# Antibody Fv variants against an Smr/MutS family protein

The target was an Smr/MutS family protein from Eubacteriales, possibly a single domain of it: MTVDIHGMTAEQAKKTLIQKIERLPKDYGQITVIHGYHAGNRLQTMVRKELKHSRLKRRILTMNAGETILIIE

Starting Fv, with heavy (H:) and light (L:) chains each numbered sequentially: VH: QVQLQQSGPRLVRPSQTLSLTCAISGDSITNSNRAWSWIRQSPSRGLEWLGRTLVGSNPENDYAVSVKSRITVNPDTSRNQFTLQLNSVTPEDTALYYCARLTGPGLELYFDYWGQGTLVTVSS VL: QSALTQPASVSGSPGQSITISCTGTSSDVILIRAVTWYQQHPDKAPKVLLYYLNKRPSGVSSRFSGSKSGNTASLTISGLQAEDQADYHCSSTGDDELQVFGGGTKLTVL

Structure prediction before any mutation:
């Protein structure tokens, strides 16, 4: 699953990501988050450092600095 | 054909800065889907990832926790090269240093091209 | 201490199959399904054999295969040859580090 949060506030994006995480099947495994780096990287920082959920196990960096992979159980 | 050519001093005194350069041919440091990395190897610790620079429309640097306070990886796009600076070195920083290119989509990541290696000794 | 543990050495005879293990100390720290294997001959840089557990880059022999069970990835080398004598390293992603390497395994071909 890919979730694009461009143009959202960090609080709006956080709420959106938590809702997506909670609704995922248990065997889904990952969400690719497209966050970009505009507005001083606030969305990137929220996704990589601040987002928390019991199903969120890992945050994996890729070759694209505007994305992060979330490992969901 | 992609090649990574390393250069820099092989002997560094304790408390000084270790500086190495990796020159890239056959690819551009600004290409997306690549990260330019430093890895070192010692008998006691094996291979150890140190950090990377990701160059392109959204540049980013990432560093290993163990060296984060002392390391800088700098791209030089005009020379198509990148550098390692490791401050305040001790004899425990003695190792064979490699630069390497990380490639692959998503989680399918691997180092496909490596420099020739530079053995750096830290001693007085 | 590495979050990936490998045996220090493994040996086998030509024609045999051997397995090298790579075990994560915790599944919350290391993603075993994303393990990558490198082969390193003396005085040379590592060369990728497999990535994302069992995917093979072009030019790598099908004698090399990867699998996992629980929190352990395994590299299997079938039809062991003298040129397989080398060091073998596993790697994957860590929480705060993009790449974590195992301690390495020396393979001796007897």
């Amino acid at each position: 699953m890919t979730v694009d949060i461009h143009g959202m506030t960090a609080e709006q994006a956080k709420k959106t990501l938590i809702q997506k995480i909670e609704r995922l099947p248990k065997d889904y495994g990952q969400i690719t988050v497209i966050h970009g780096y505009h507005a001083g990287n606030r969305l990137q920082t929220m996704v990589r450092k601040e987002l928390k959920h019991s199903r969120l196990k890992r945050r994996i960096l890729t070759m694209n600095a505007g994305e992060t992979i979330l490992i969901i159980e | 054909q992609v090649q990574l050519q390393q250069s820099g001093p092989r002997l560094v005194r304790p408390s000084q800065t270790l500086s190495l350069t990796c020159a890239i041919s056959g690819d551009s440091i600004t290409n997306s889907n690549r990260a330019w990395s430093w890895i070192r190897q010692s008998p006691s610790r094996g291979l150890e990832w140190l950090g990377r620079t990701l160059v392109g429309s959204n540049p980013e640097n990432d560093y290993a926790v163990s060296v984060k306070s002392r390391i800088t990886v700098n791209p030089d796009t005009s020379r198509n090269q990148f550098t390692l600076q490791l401050n305040s070195v001790t004899p425990e920083d003695t190792a064979l240093y490699y630069c390497a290119r990380l490639t692959g989509p998503g989680l399918e990541l691997y180092f496909d091209y490596w420099g020739q290696g530079t053995l750096v000794t830290v001693s007085s | 201490q590495s979050a990936l543990t490998q045996p220090a050495s493994v040996s086998g005879s030509p024609g045999q199959s051997i397995t090298i293990s790579c075990t994560g100390t915790s599944s919350d720290v290391i993603l075993i399904r994303a393990v990558t294997w490198y082969q390193q001959h003396p005085d040379k840089a590592p060369k990728v054999l497999l990535y994302y557990l069992n995917k093979r880059p072009s030019g790598v022999s099908s004698r090399f295969s990867g699998s996992k069970s629980g929190n352990t990835a395994s590299l299997t080398i079938s039809g062991l040859q003298a040129e397989d004598q080398a060091d073998y390293h596993c790697s994957s992603t860590g929480d705060d580090e993009l790449q974590v390497f195992g301690g390495g395994t020396k393979l001796t071909v007897l």

All structures and binding changes described here were computed, not measured.

Candidate 1. In CDR-L1, L:arginine 33 was mutated to tyrosine. The starting Fv had no reliable placement on the target, so the arginine's contacts were unknown. In the model, the mutation appeared to leave binding no better or worse, and the starting design remained the incumbent. The tyrosine only grazed target Gln30 and Ile71, probably too lightly to matter.

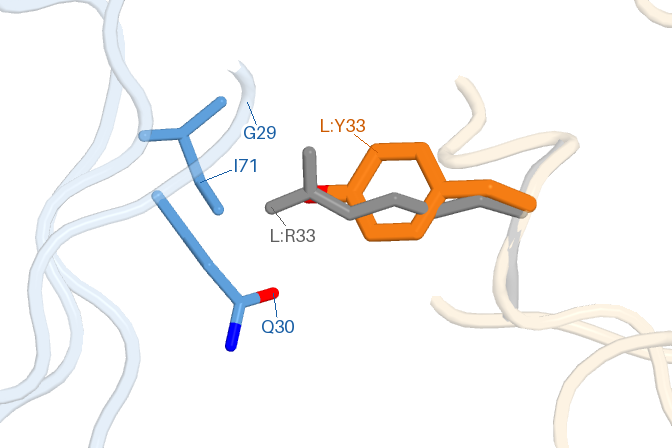
L:arginine 33 (gray) to tyrosine (orange), with target Gly29, Gln30 and Ile71 in blue and the old binder laid onto the new pose. These views use one predicted model apiece and draw its polar contacts as dashes; some don't hold up in repeat predictions, and the text doesn't count them.

Candidate 2. L:isoleucine 30 in CDR-L1, whose contacts were also unknown, became aspartate. Predicted affinity was lower than the incumbent's, and the mutation was dropped. The pose stayed uncertain, but a charge may have been unwelcome in place of a hydrophobic side chain.

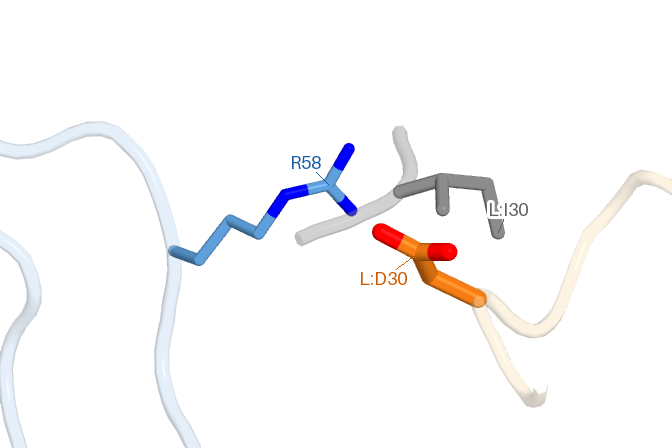
L:isoleucine 30 to aspartate, with target Arg58.

Candidate 3. H:asparagine 58 in CDR-H2, with no assignable partner, was shortened to serine. The prediction was no gain, no loss, so asparagine stayed. The smaller polar side chain brought no dependable pose.

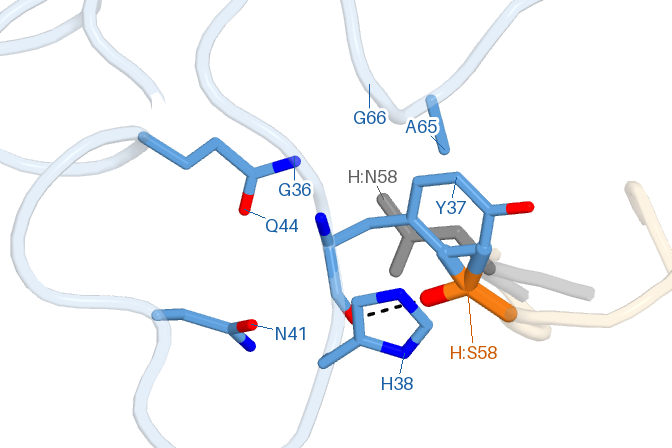
H:asparagine 58 to serine, with target residues including Tyr37, Asn41 and Gln44.

Candidate 4. L:leucine 98 in CDR-L3, its contacts undefined, became valine. The computed stability of the complex was essentially unchanged, and leucine was retained. Neither hydrophobic side chain could be placed against the target with confidence.

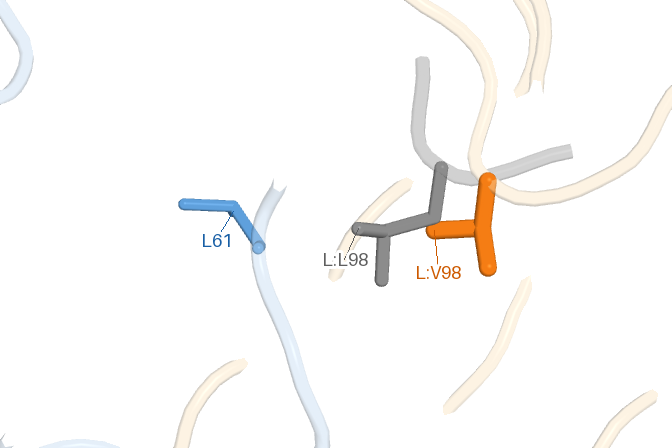
L:leucine 98 to valine, with target Leu61.

Candidate 5. L:aspartate 95 in CDR-L3, also without known partners, was mutated to serine. Predicted binding was on par with that of the incumbent, which stood. Removing the charge left the binding geometry unresolved.

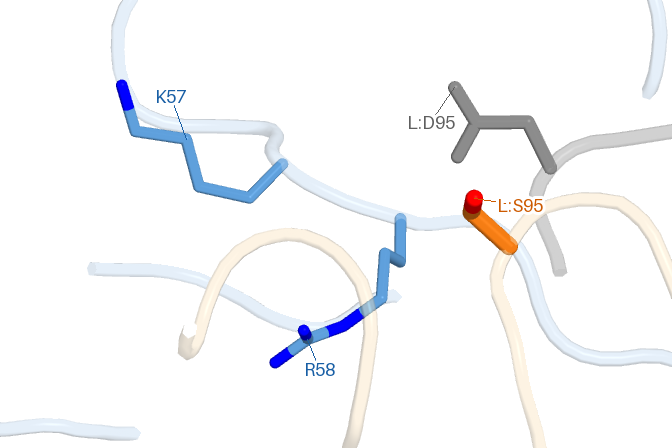
L:aspartate 95 to serine, with target Lys57 and Arg58.

Candidate 6. L:glycine 94 in CDR-L3, whose position on the target was uncertain, became tyrosine. The modelled Fv seemed to bind neither better nor worse, and glycine stayed. No trustworthy contacts emerged for the added ring.

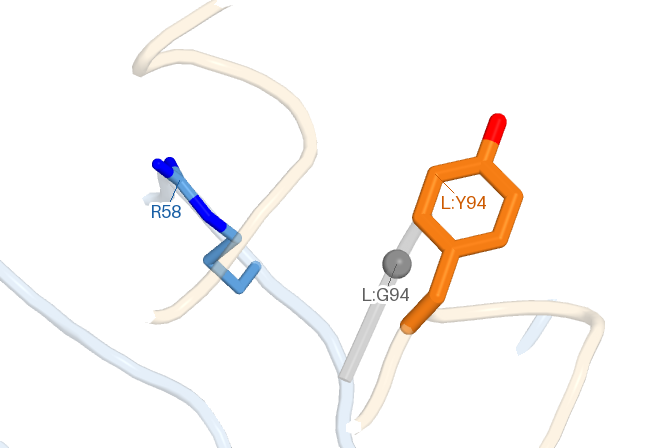
L:glycine 94 to tyrosine, with target Arg58.

Candidate 7. H:asparagine 33 in CDR-H1, with no established contacts, was changed to glutamate. Computed affinity was about the same, so the incumbent was kept. Without a settled pose, no partner could be assigned to the new charge.

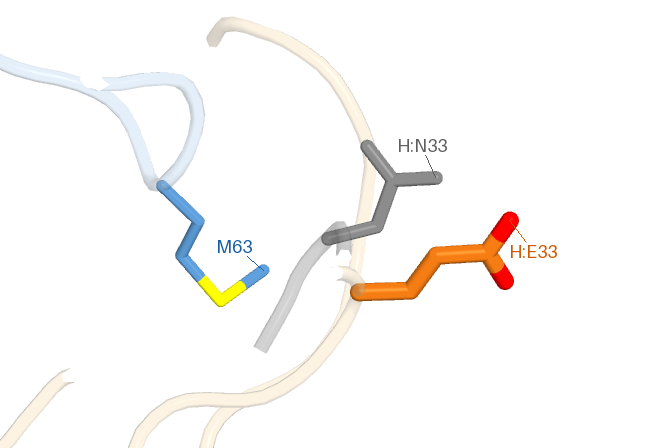
H:asparagine 33 to glutamate, with target Met63.

Candidate 8. H:glycine 104 in CDR-H3, likewise unplaced on the target, became leucine. This variant was predicted to bind worse and was dropped. Its pose was too uncertain for contacts to explain the loss, though the loop may have needed glycine's flexibility or small size.

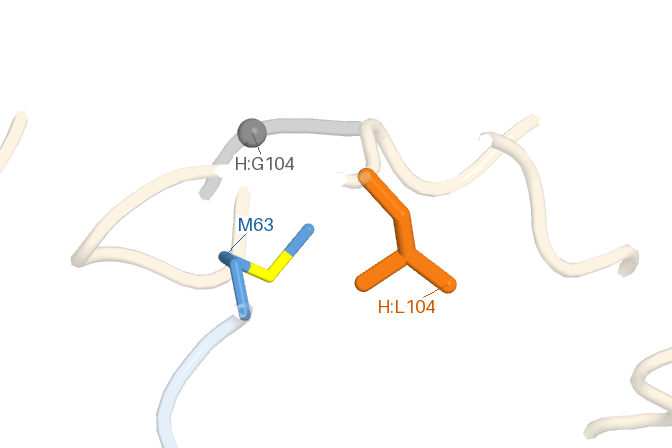
H:glycine 104 to leucine, with target Met63 and the old binder laid onto the new pose.

Candidate 9. H:alanine 35 in CDR-H1, its contacts unknown, was trimmed to glycine. The mutation stabilized the modelled complex, and this variant became the incumbent. The Fv now had a credible pose, in which H:Gly35 just brushed target Met63. So faint a contact hardly explained the gain; losing the methyl group may have let neighboring residues settle.

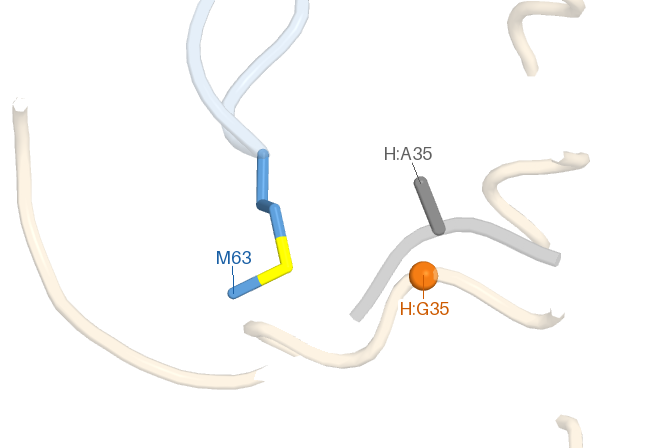
H:alanine 35 to glycine, with target Met63.

Candidate 10. L:aspartate 96 in CDR-L3, which made no persistent contact with the target, was mutated to leucine. Predicted binding was far better than the incumbent's, and the mutation was carried forward alongside H:Gly35. The leucine lay against target Arg48, Arg59 and Leu61, and its backbone hydrogen-bonded to that of Arg59. Elsewhere, H:Glu60 gained a hydrogen bond to target Gln44, H:Asp62 formed a salt bridge with target Arg48, and L:Asp95 settled against target Arg58, while L:Gly94 lost a backbone hydrogen bond to that arginine. Arginines have hydrocarbon stems beneath their charged tips, and together with target Leu61 these probably offered a surface better suited to leucine than to a carboxylate, which is costly to strip of water.

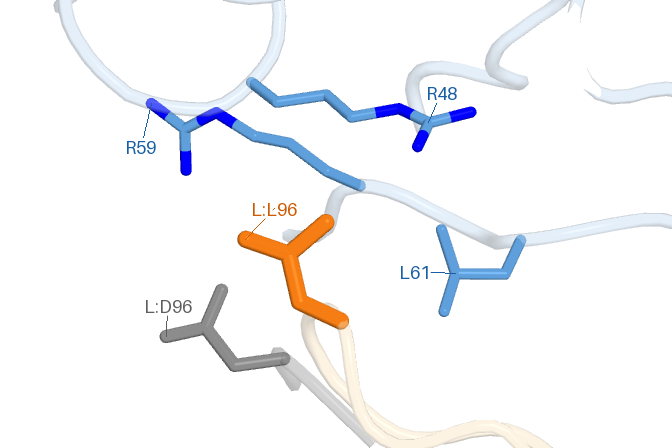
L:aspartate 96 to leucine, with target Arg48, Arg59 and Leu61 and the old binder laid onto the new pose.

Candidate 11. H:glutamate 60 in CDR-H2 became leucine. On the target, the glutamate had hydrogen-bonded to Gln44, formed a salt bridge with Arg48 and rested against Ala65. In the model, the mutation weakened binding, and it was discarded. Leucine kept only the contact with target Ala65, suggesting that at least one of the polar interactions mattered.

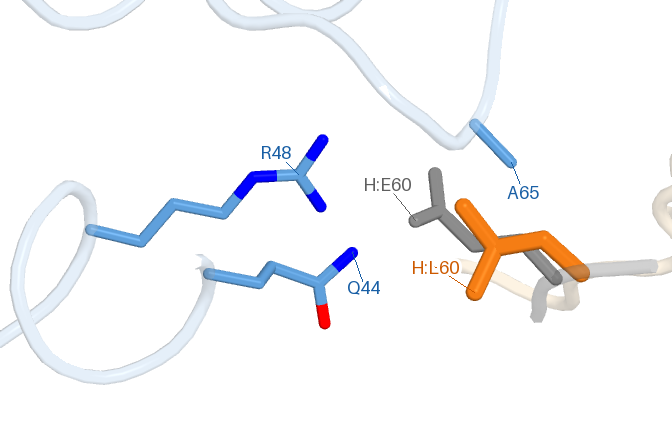
H:glutamate 60 to leucine, with target Gln44, Arg48 and Ala65.

Candidate 12. H:leucine 107 in CDR-H3, which sat against target Ile60 and Ile69, was mutated to proline. Predicted affinity roughly matched the incumbent's, and leucine stayed. Proline reached target Ile69 but not Ile60, and L:Leu98 lost its packing with target Leu61. Those contacts seemed dispensable, unless proline's rigidity offset their loss.

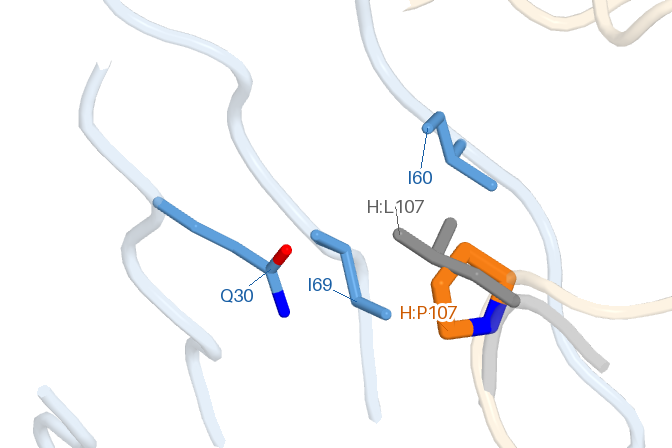
H:leucine 107 to proline, with target Gln30, Ile60 and Ile69.

Candidate 13. L:threonine 93 in CDR-L3, which packed against target Ile60, became proline. This one was a keeper: it was predicted to bind better and became the incumbent. Proline touched the same isoleucine, so no new partner accounted for the gain. Its ring may have steadied the loop bearing L:Leu96, or suited the hydrophobic surface better than threonine's hydroxyl.

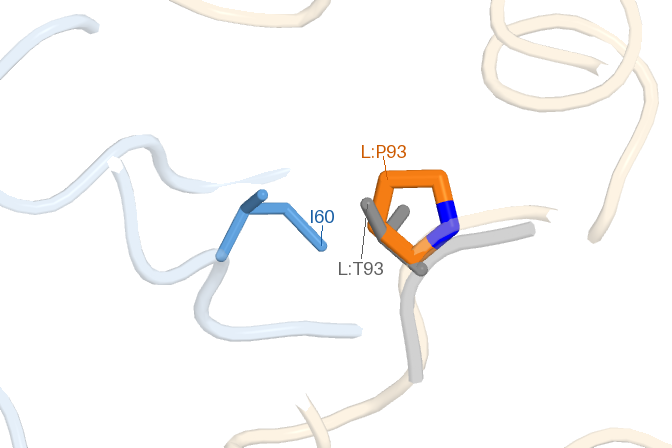
L:threonine 93 to proline, with target Ile60.

Candidate 14. L:leucine 31 in CDR-L1, in contact with target Arg58, Ile60 and Ile71, was shortened to valine. The computed complex was about as stable as before, and the incumbent held. Valine retained only target Ile71, so leucine's longer reach apparently added little.

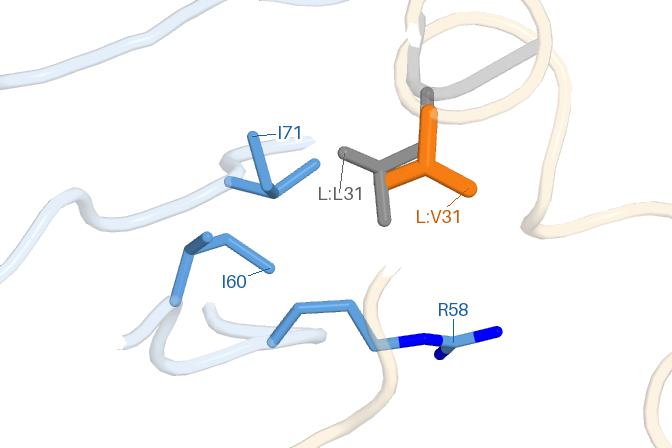
L:leucine 31 to valine, with target Arg58, Ile60 and Ile71.

Candidate 15. L:leucine 98 in CDR-L3, by now resting on target Leu61, was changed to isoleucine. Expected binding was on par with the incumbent's, and the mutation was not kept. The isomer preserved that hydrophobic contact, which probably explained the tolerance. H:Asn58 lost its hydrogen bond to target Tyr37 at no evident cost.

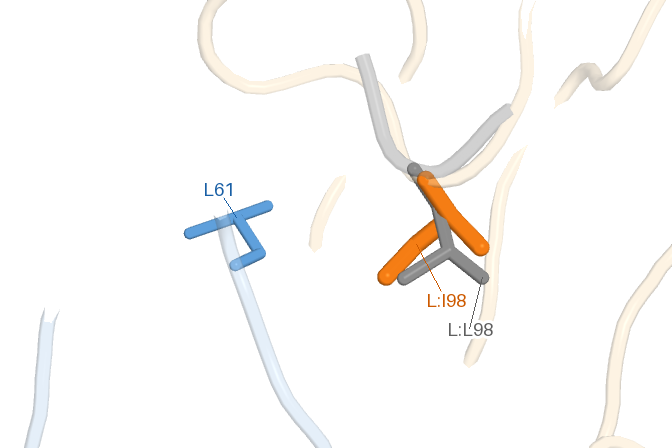
L:leucine 98 to isoleucine, with target Leu61.

Candidate 16. H:asparagine 33 in CDR-H1, which only skimmed target Met63, became valine. In the model, binding appeared no better or worse, so asparagine stayed. Valine's contact was similarly marginal, and the bond between H:Asn58 and target Tyr37 again disappeared. Together with the earlier glutamate, this suggested that the side chain at H:33 contributed little.

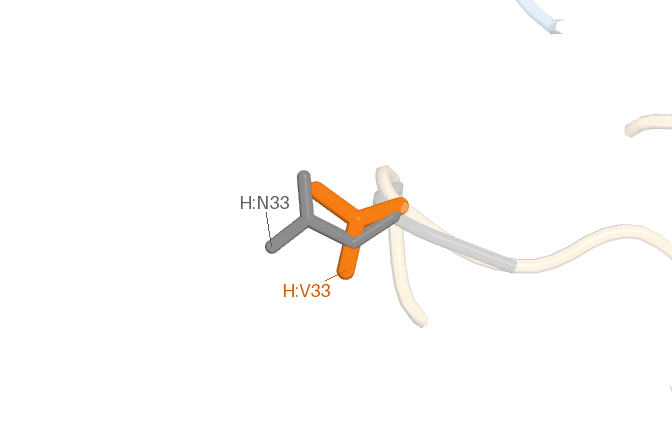
H:asparagine 33 to valine, with no target residue near enough to draw.

Candidate 17. H:glutamate 60, the CDR-H2 partner of target Gln44, Arg48 and Ala65, was mutated to glutamine. Predicted affinity was about the same, and glutamate was retained. Glutamine gave up the salt bridge but kept the hydrogen bond to target Gln44 and the packing with target Ala65. Since leucine had lost both polar interactions and fared worse, hydrogen bonding seemed more important here than charge.

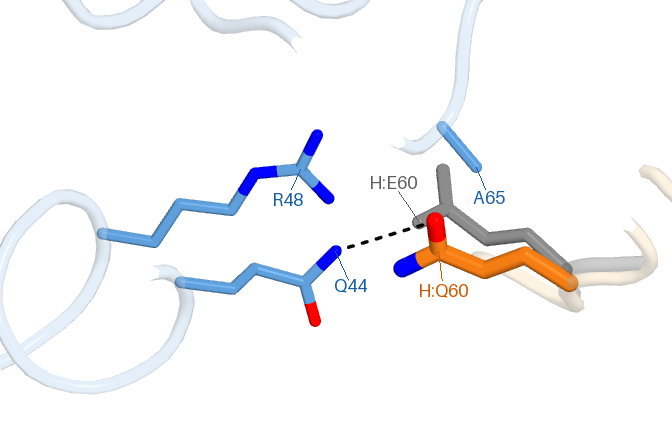
H:glutamate 60 to glutamine, with target Gln44, Arg48 and Ala65.

Candidate 18. L:serine 27 in CDR-L1, in glancing contact with target Lys57, Arg58 and Glu73, became histidine. The model gave no real gain or loss in binding, and the incumbent stood. Histidine leaned on target Glu73 and hydrogen-bonded to it, but that bond may merely have replaced ones made with water.

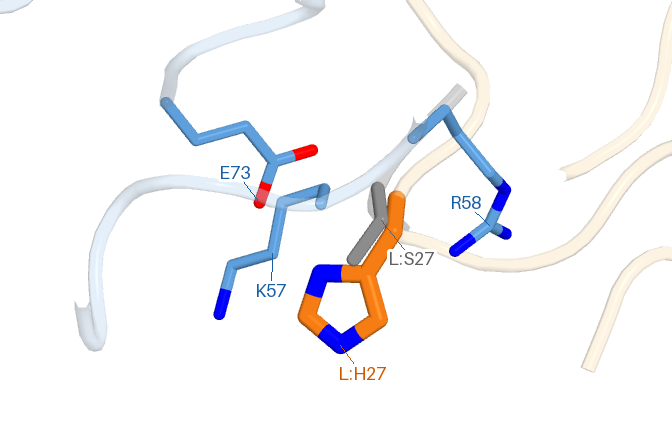
L:serine 27 to histidine, with target Lys57, Arg58 and Glu73.

The best design overall was candidate 13, which combined H:Gly35, L:Leu96 and L:Pro93 and was predicted to bind far better than the start, with a confidently modelled interface.

Its sequence was: VH: QVQLQQSGPRLVRPSQTLSLTCAISGDSITNSNRGWSWIRQSPSRGLEWLGRTLVGSNPENDYAVSVKSRITVNPDTSRNQFTLQLNSVTPEDTALYYCARLTGPGLELYFDYWGQGTLVTVSS VL: QSALTQPASVSGSPGQSITISCTGTSSDVILIRAVTWYQQHPDKAPKVLLYYLNKRPSGVSSRFSGSKSGNTASLTISGLQAEDQADYHCSSPGDLELQVFGGGTKLTVL

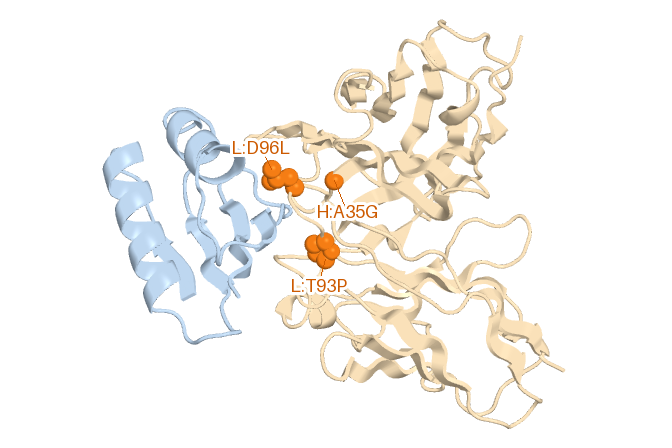
The final complex, with the target pale blue, the binder pale orange and side chains that differ from the start as orange spheres.

Against this target, the predictions favored hydrophobic coverage of the strand and loop from Arg58 to Met63. The largest gain came from leucine at L:96, lying on target Arg48, Arg59 and Leu61 and pairing backbones with Arg59. Proline at L:93 and glycine at H:35 also helped, possibly by shaping their loops. Around them, H:Leu54, H:Leu102 and H:Leu109 gathered on target Met63, though none was varied, and L:Ile30 covered target Tyr28, Gly29 and Ile71. Positions L:31, L:98 and H:107 tolerated the other nonpolar residues tried.

Among polar contacts, the predictions favored glutamate or glutamine at H:60 to hydrogen-bond with target Gln44. H:Arg52 bonded to the backbone of target Thr62, while H:Asp62, L:Asp28 and L:Asp95 formed salt bridges with target Arg48, Arg58 and Arg59, respectively, although their individual worth in this pose was untested. Nearby arginines did not make an acid the best choice everywhere: the predictions argued against aspartate at L:96 or L:30, and also against leucine at H:60 or H:104.